# Designing a minibinder for a DUF551 domain-containing protein

The target is a DUF551 domain-containing protein: MAEKRLIYAEDVIQHLEKWIIEAEKCEAASTYIVAATLKHVLKLVNLAPTAHPACTCQKWHPASEIPLLHHEVDENKCEGTIECDVSEQILLYTEEEGYKVGVYMKDCYGFDGWLNPDYGGTIHHVVEWQYPQKPSRERG

The starting binder is: DAVEIVEELFKKYMTDPDIRKRQLKIAKEALRAAKNEEETRRLIRAFVRRLRRYRILKRRRER

This is the structural model for those sequences.
């Protein structure tokens, strides 16, 4: 399959509009056909669907900014109920270890911070973080 | 005796055997290095909190 190339429609539209104006200034019959053809092309460009962005601009956030949290409840008959707010997995940049994946958590015991998503150990010295781009198959 | 309690807690909460083996070894070493009962109790409370966080995080991964 041929690779799709993205262009700015507005740039193409501006050129087409300029060429239509120039063709209409010439009153020869052949230039009327050119102008009509260019207007048809302009219509097709305007009817083309907007391409889905191939790349979403992701932004690094400072460590002082807290990501979106979801409420979680852990119920246990013997141990009682624990409530916390927790983020999705997030890409972190740390001073000592560079890039890591973590989860931000605020628990009911007063802890708030970044945790290793596999075993819950604290991740220290987070400098910045960003939401990772999800794979296309997970964007429903 | 504290070591046995922590071992049972890790078996209950941390179901991934590779992670459990590694984390339990670290926990046992910390308990054996504890100098008094106050430090032992503090460590056990910290382990319980960590294990509950592990359970929450595991559920989220499997969702």
């Amino acid at each position: 399959m041929a690779e799709k190339r993205l262009i700015y429609a507005e740039d193409v539209i501006q050129h087409l509009e300029k060429w239509i104006i120039e063709a209409e200034k010439c009153e020869a019959a052949s230039t009327y056909i050119v102008a009509a053809t260019l207007k048809h092309v302009l219509k097709l460009v305007n009817l083309a669907p907007t391409a889905h962005p191939a790349c979403t601009c992701q932004k690094w956030h400072p460590a002082s900014e807290i990501p979106l949290l979801h409420h979680e409840v852990d119920e246990n008959k013997c141990e009682g109920t624990i409530e916390c707010d927790v983020s999705e997995q997030i890409l972190l940049y740390t001073e000592e270890e560079g890039y890591k994946v973590g989860v931000y958590m605020k628990d009911c015991y007063g802890f708030d911070g970044w945790l290793n998503p596999d075993y819950g150990g604290t991740i220290h010295h987070v400098v910045e973080w960003q939401y990772p781009q999800k794979p296309s198959r997970e964007r429903g | 005796d504290a070591v046995e309690i922590v071992e049972e807690l890790f078996k209950k909460y941390m179901t991934d055997p590779d992670i459990r083996k590694r984390q339990l070894k670290i926990a046992k070493e910390a308990l054996r290095a504890a100098k008094n009962e106050e430090e032992t109790r503090r460590l056990i409370r910290a382990f319980v909190r960590r294990l509950r966080r592990y359970r929450i995080l595991k559920r989220r991964r499997e969702r």

All structures and binding outcomes described here are computed by a prediction model, not measured.

## The third helix and position 12

Problem: Is complex formation with the target favoured or disfavoured by the binder replacements Q23L/R49K/R55K?

Solution: Neither, according to the prediction. The model cannot confidently place the starting binder or this variant on the target, so there are no contacts to compare. The starting design remains the incumbent, the best design so far and the basis for the next step.

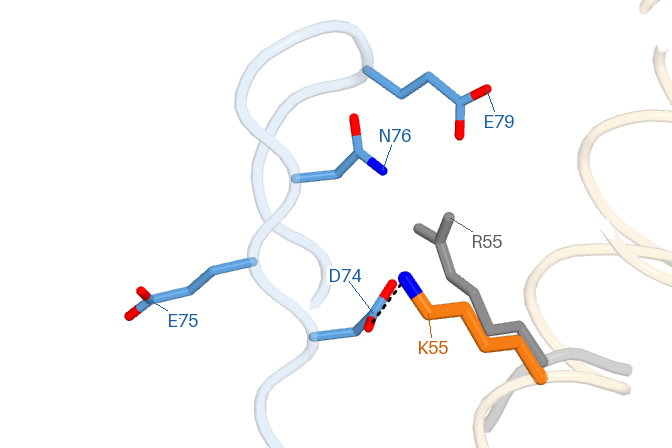
R55K near target D74, E75, N76 and E79, with the old side chain gray, the new one orange and target residues blue. Each close-up shows one of several predicted models, with close polar atoms joined by dashes; a bond that most other predictions lack is treated as absent in the text.

Problem: Does the I56E variant lose affinity for the target?

Solution: Yes, predicted affinity falls. A hydrophobic side chain in the binder's third helix becomes acidic, but neither version docks convincingly, so contacts cannot explain the loss. I56 stays.

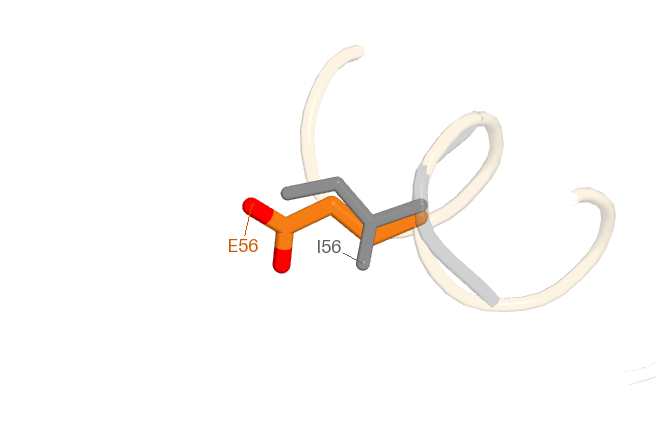
I56E, with the old binder laid onto the new pose and no target residue near enough to draw.

Problem: What happens to binding when the binder carries K12R?

Solution: Predicted binding stays about level. This first-helix replacement preserves the positive charge, and the binder's placement remains uncertain. The incumbent is unchanged.

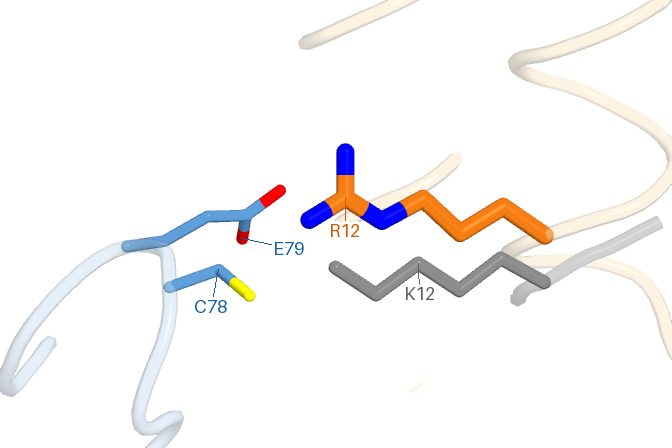
K12R beside target C78 and E79.

Problem: Is complex formation favoured or disfavoured by R60M?

Solution: Favoured, in the model. The binder now takes up a defined position, with M60, late in the third helix, resting against target E72 and V86. A flexible, nonpolar side chain plausibly suits the valine better than a charged one does. The R60M variant becomes the incumbent.

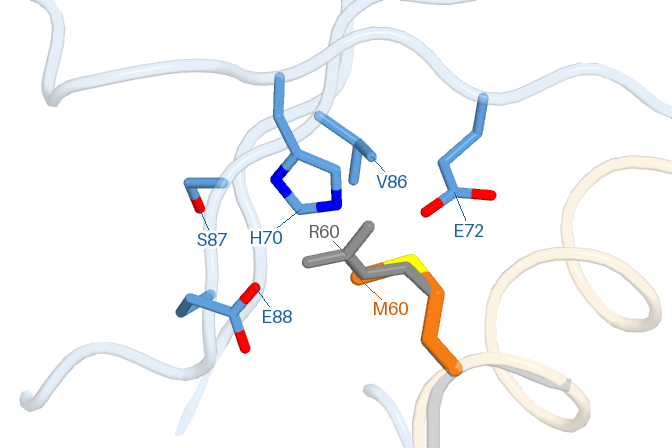
R60M among target H70, E72, V86, S87 and E88.

## The middle of the third helix

Problem: Does the R49E/I56T/L57Y variant lose affinity?

Solution: Yes, it is predicted to bind less well. Binder position 49 lets go of target Y109. I56 lies against target E72, D74, C84 and M105, whereas T56 keeps C84 and M105 and picks up I82. L57 sits on target V103, M105 and L115, whereas the larger Y57 meets V86, V103 and P117.

The whole binder shifts. Its R50 and R52 find new packing, but K12 and Y13 lose their polar links to target E79, and R52 loses its salt bridge to target D74. This step cannot apportion the blame, and none of the replacements is kept.

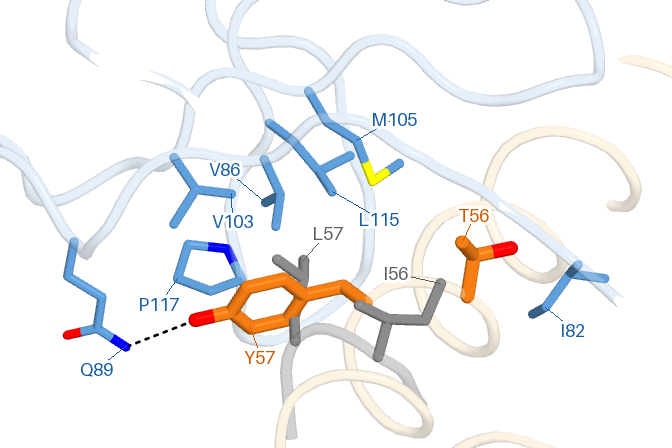
L57Y and I56T against target I82, V86, V103, M105, L115 and P117.

Problem: What happens to binding with R53K?

Solution: Binding is expected to deteriorate. Binder R53 forms a salt bridge with target D107 while lying across M105, F111 and L115. Lysine keeps the bridge but misses F111. Elsewhere, binder K12 parts from target E79, and binder I56 from target M105. Charge alone seems insufficient, perhaps because arginine's broad, flat tip also supplies packing. R53 stays.

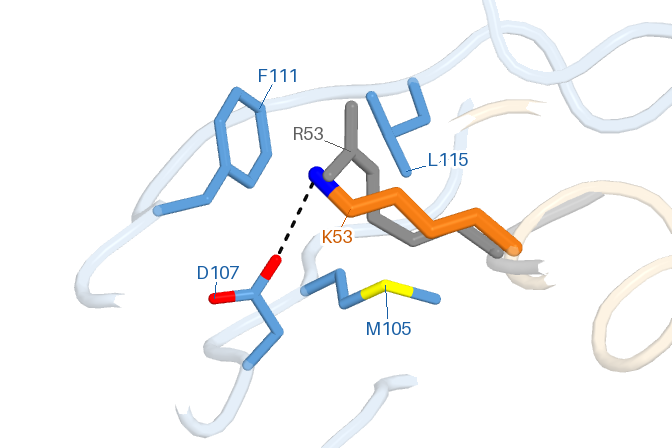
R53K beside target M105, D107, F111 and L115.

Problem: Is complex formation favoured or disfavoured by I56M?

Solution: The prediction disfavours it. M56 still touches target D74 and C84 but gives up E72 and M105. Both side chains are hydrophobic, so the compact, branched shape of isoleucine probably matters here. The incumbent keeps I56.

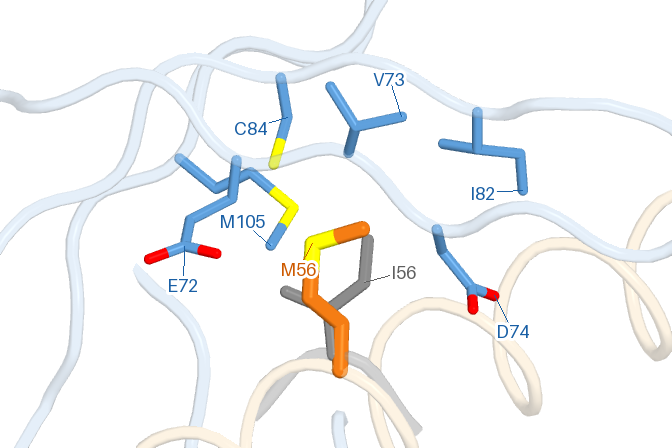
I56M among target E72, V73, D74, I82, C84 and M105.

Problem: Does R49E on its own cost affinity?

Solution: Yes, modelled affinity drops. R49 leans on target Y109, while E49 finds no lasting partner. Binder R55 gains contact with target N76, but the salt bridges from binder K12 to target E79 and from binder R52 to target D74 disappear. A shorter, negative side chain is probably a poor match for an aromatic ring on an already acidic surface. The replacement is dropped.

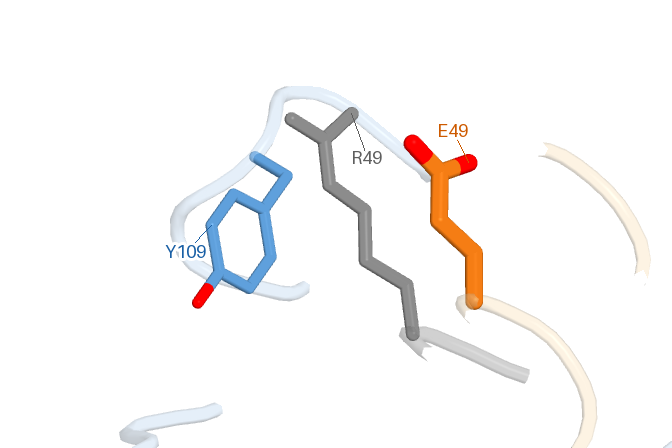
R49E next to target Y109.

Problem: What happens to binding with R55Y/I56F/R61I?

Solution: Predicted binding deteriorates sharply, and the binder no longer has a reliable placement. In the incumbent, R55 pairs with target D74 and E79, I56 packs around target C84 and M105, and R61 hydrogen-bonds to the backbone of target P117. Lost charge pairing or crowding by the new rings could be responsible, but the effects cannot be separated. The incumbent stands.

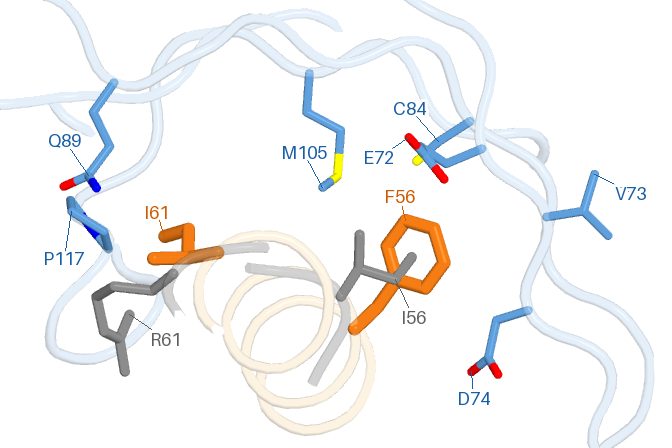
I56F and R61I with target E72, D74, C84, Q89, M105 and P117.

Problem: Is complex formation favoured or disfavoured by R49K/R52T/R53E?

Solution: Disfavoured, the model predicts, and the docking again becomes uncertain. Besides altering the side chain against target Y109, this step removes R52, which bonds to the target backbone at D74, E79 and G80, pairs with D74 and E79, and touches I82. It also puts an acid where R53 pairs with target D107. Repulsion there is plausible, though not isolated. Nothing is carried forward.

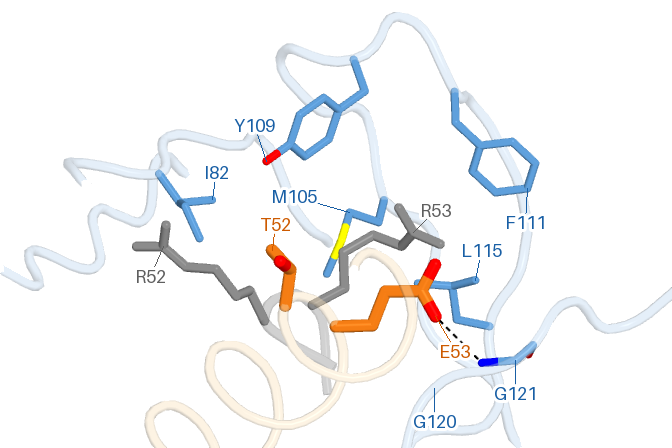
R52T and R53E near target I82, M105, Y109, F111 and L115.

## Around the target's P117 to G121 loop

Problem: Does the R50Q variant lose affinity?

Solution: No, it gains predicted affinity. R50 only grazes target Y119, G120 and G121. Q50 hydrogen-bonds to the backbone of Y119 and settles against the glycines. Glycine leaves the backbone accessible, which probably suits a shorter, neutral amide. R50Q joins R60M in the incumbent.

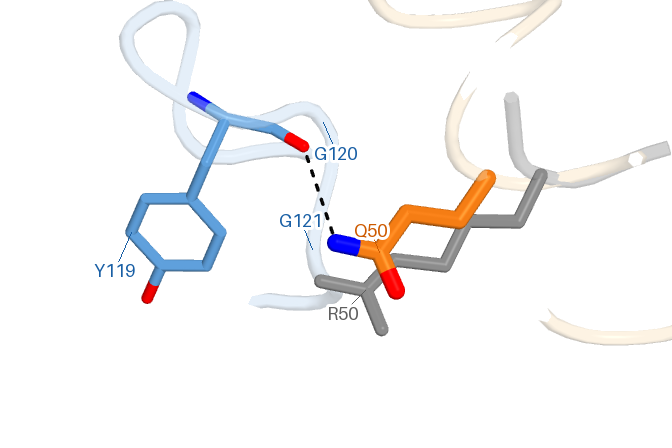
R50Q beside target Y119, G120 and G121.

Problem: What happens to binding with I19T?

Solution: Computed binding stays about level. Either side chain at this second-helix position merely brushes target D118 and Y119, so the added polarity probably has little to act on. I19 is retained.

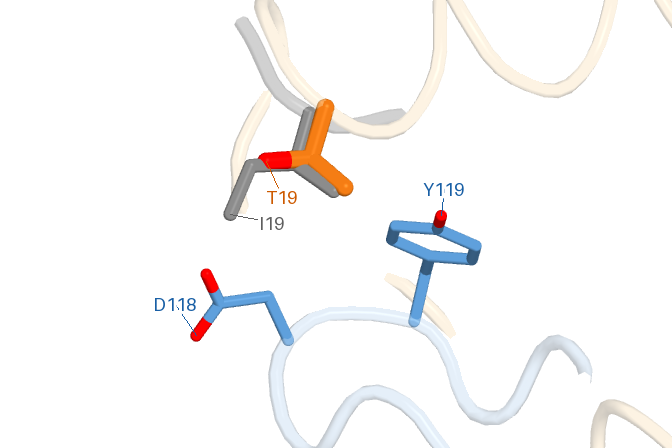
I19T near target D118 and Y119.

Problem: Is complex formation favoured or disfavoured by R61I alone?

Solution: Neither; the prediction is essentially unaffected. Position 61 trades its hydrogen bond to the backbone of target P117 for packing against Q89 and P117, while binder M60 leaves target E72 and gains H70 and V103. The gains and losses may cancel. This also suggests that R61I is not, by itself, behind the decline with R55Y/I56F/R61I. The incumbent keeps R61.

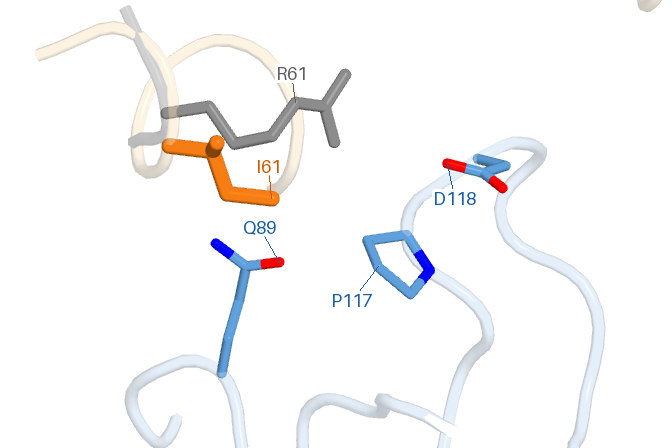
R61I beside target Q89, P117 and D118.

Problem: Does the I19V/R61K/R63F variant lose affinity?

Solution: Yes, and the predicted loss is large. V19 is as peripheral as I19. K61 swaps the backbone bond to target P117 for a salt bridge with target D118. In the binder's tail, F63 forfeits the salt bridge from R63 to target E72 and finds no stable substitute. Since positions 19 and 61 tolerate other replacements, R63F is a reasonable suspect, but it is not tested alone. The variant is set aside.

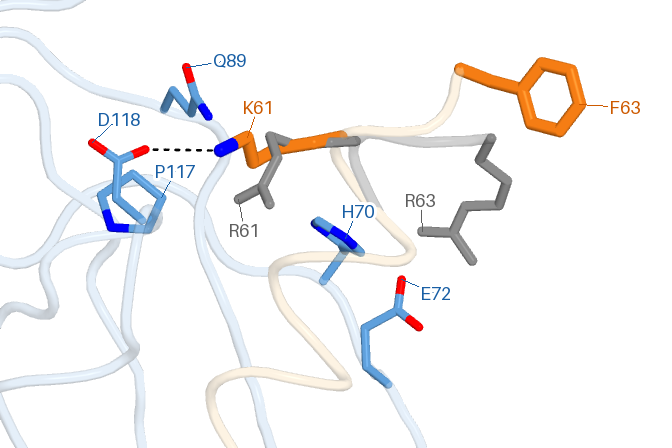
R61K and R63F with target H70, E72, Q89, P117 and D118.

## From target D107 and Y109 to the E79 loop

Problem: What happens to binding with R53L?

Solution: Binding is predicted to deteriorate greatly, leaving no trustworthy docked position. Leucine might seem suited to target M105, F111 and L115, but it lacks arginine's reach and cannot pair with target D107. Together with R53K, this suggests that the site needs both positive charge and broad packing. R53 stays.

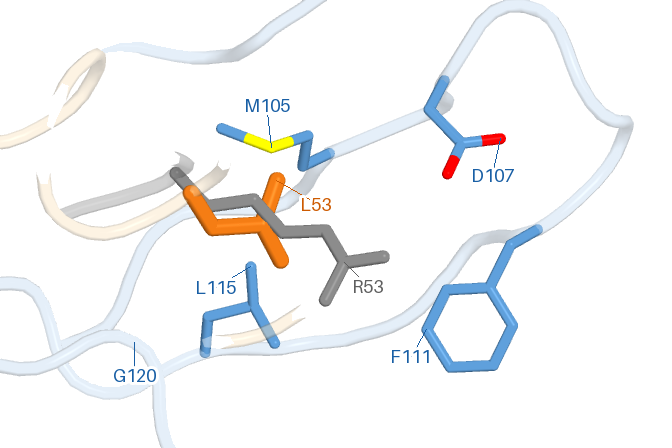
R53L among target M105, D107, F111, L115 and G120.

Problem: Is complex formation favoured or disfavoured by R49L?

Solution: Favoured, by the model's estimate. Both R49 and L49 lie against target Y109, so a change of partner does not explain the gain. Leucine may cover the ring without the cost of shielding a charge from water, a reading that also fits the decline with glutamate. R49L enters the incumbent.

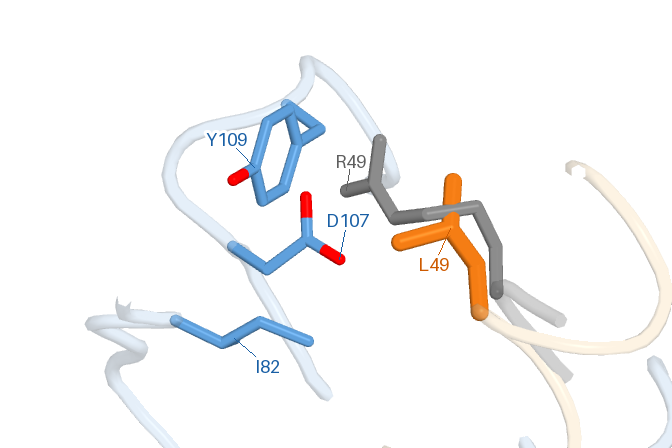
R49L with target I82, D107 and Y109.

Problem: Does the Y13L/V48H/R52L variant lose affinity?

Solution: No, its predicted affinity rises. In the first helix, L13 packs against target E79 where Y13 makes a hydrogen bond. V48 scarcely reaches E79, whereas H48 hydrogen-bonds to its backbone. L52 gives up arginine's network of polar bonds and nestles against target G80 and I82. Binder Q50 slips off target G121, and binder M60 off target E72.

The polar network of R52 thus appears dispensable in this combination, perhaps because H48 holds the loop while leucine supplies nonpolar packing. No single replacement can take the credit, and all are kept.

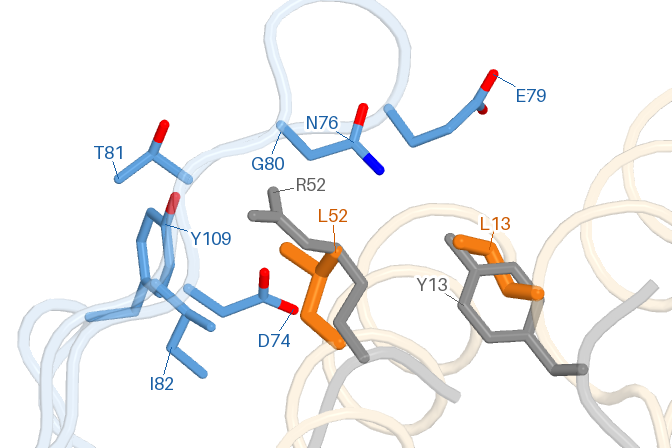
R52L and Y13L around target D74, N76, E79, G80, I82 and Y109.

## What the target wants from a binder

The best design carries Y13L/V48H/R49L/R50Q/R52L/R60M. It is predicted to bind far better than the start, with a confidently modelled interface: DAVEIVEELFKKLMTDPDIRKRQLKIAKEALRAAKNEEETRRLIRAFHLQLLRYRILKRMRER

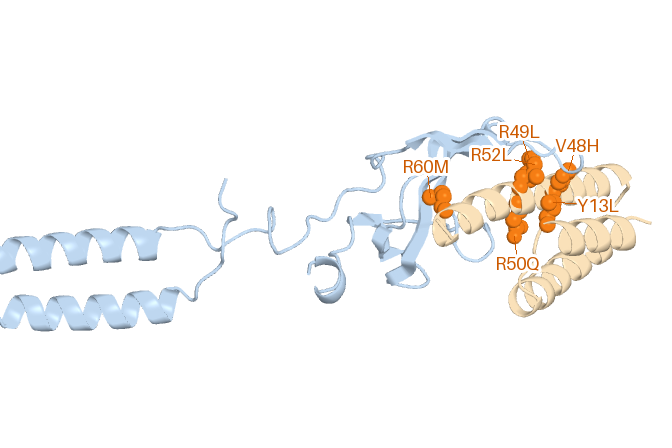
The whole final complex, with the target pale blue, the binder pale orange and side chains that differ from the start as orange spheres.

The predictions favour an interface carried by the binder's third helix, with hydrophobic packing flanked by positive charge. They prefer arginine at 53, spanning target M105, F111 and L115 while pairing with D107, and branched isoleucine at 56, against target I82, C84 and M105. Nonpolar side chains suit position 49, with leucine on target Y109, and position 60, with methionine on target V86. Binder L57 adds packing on target V103, L115 and P117, though it is never varied alone.

At the target's loops, the predictions favour glutamine at 50 for the Y119 backbone, and L13, H48 and L52 as a set around E79 to I82. Binder K12, R55, R59 and R63 meet the acidic rim of target E72, D74 and E79, although their individual contributions are not established. Binder positions 19 and 61 appear more forgiving.

The predictions argue against acids at 49 or 56, methionine at 56, and lysine or leucine at 53. They also discourage the combinations that put aromatic rings at 55 to 57 or at 63. Although the target surface is acidic, arginine is not always preferred: at 49, 50 and 60, a well-fitted neutral side chain is predicted to bind better.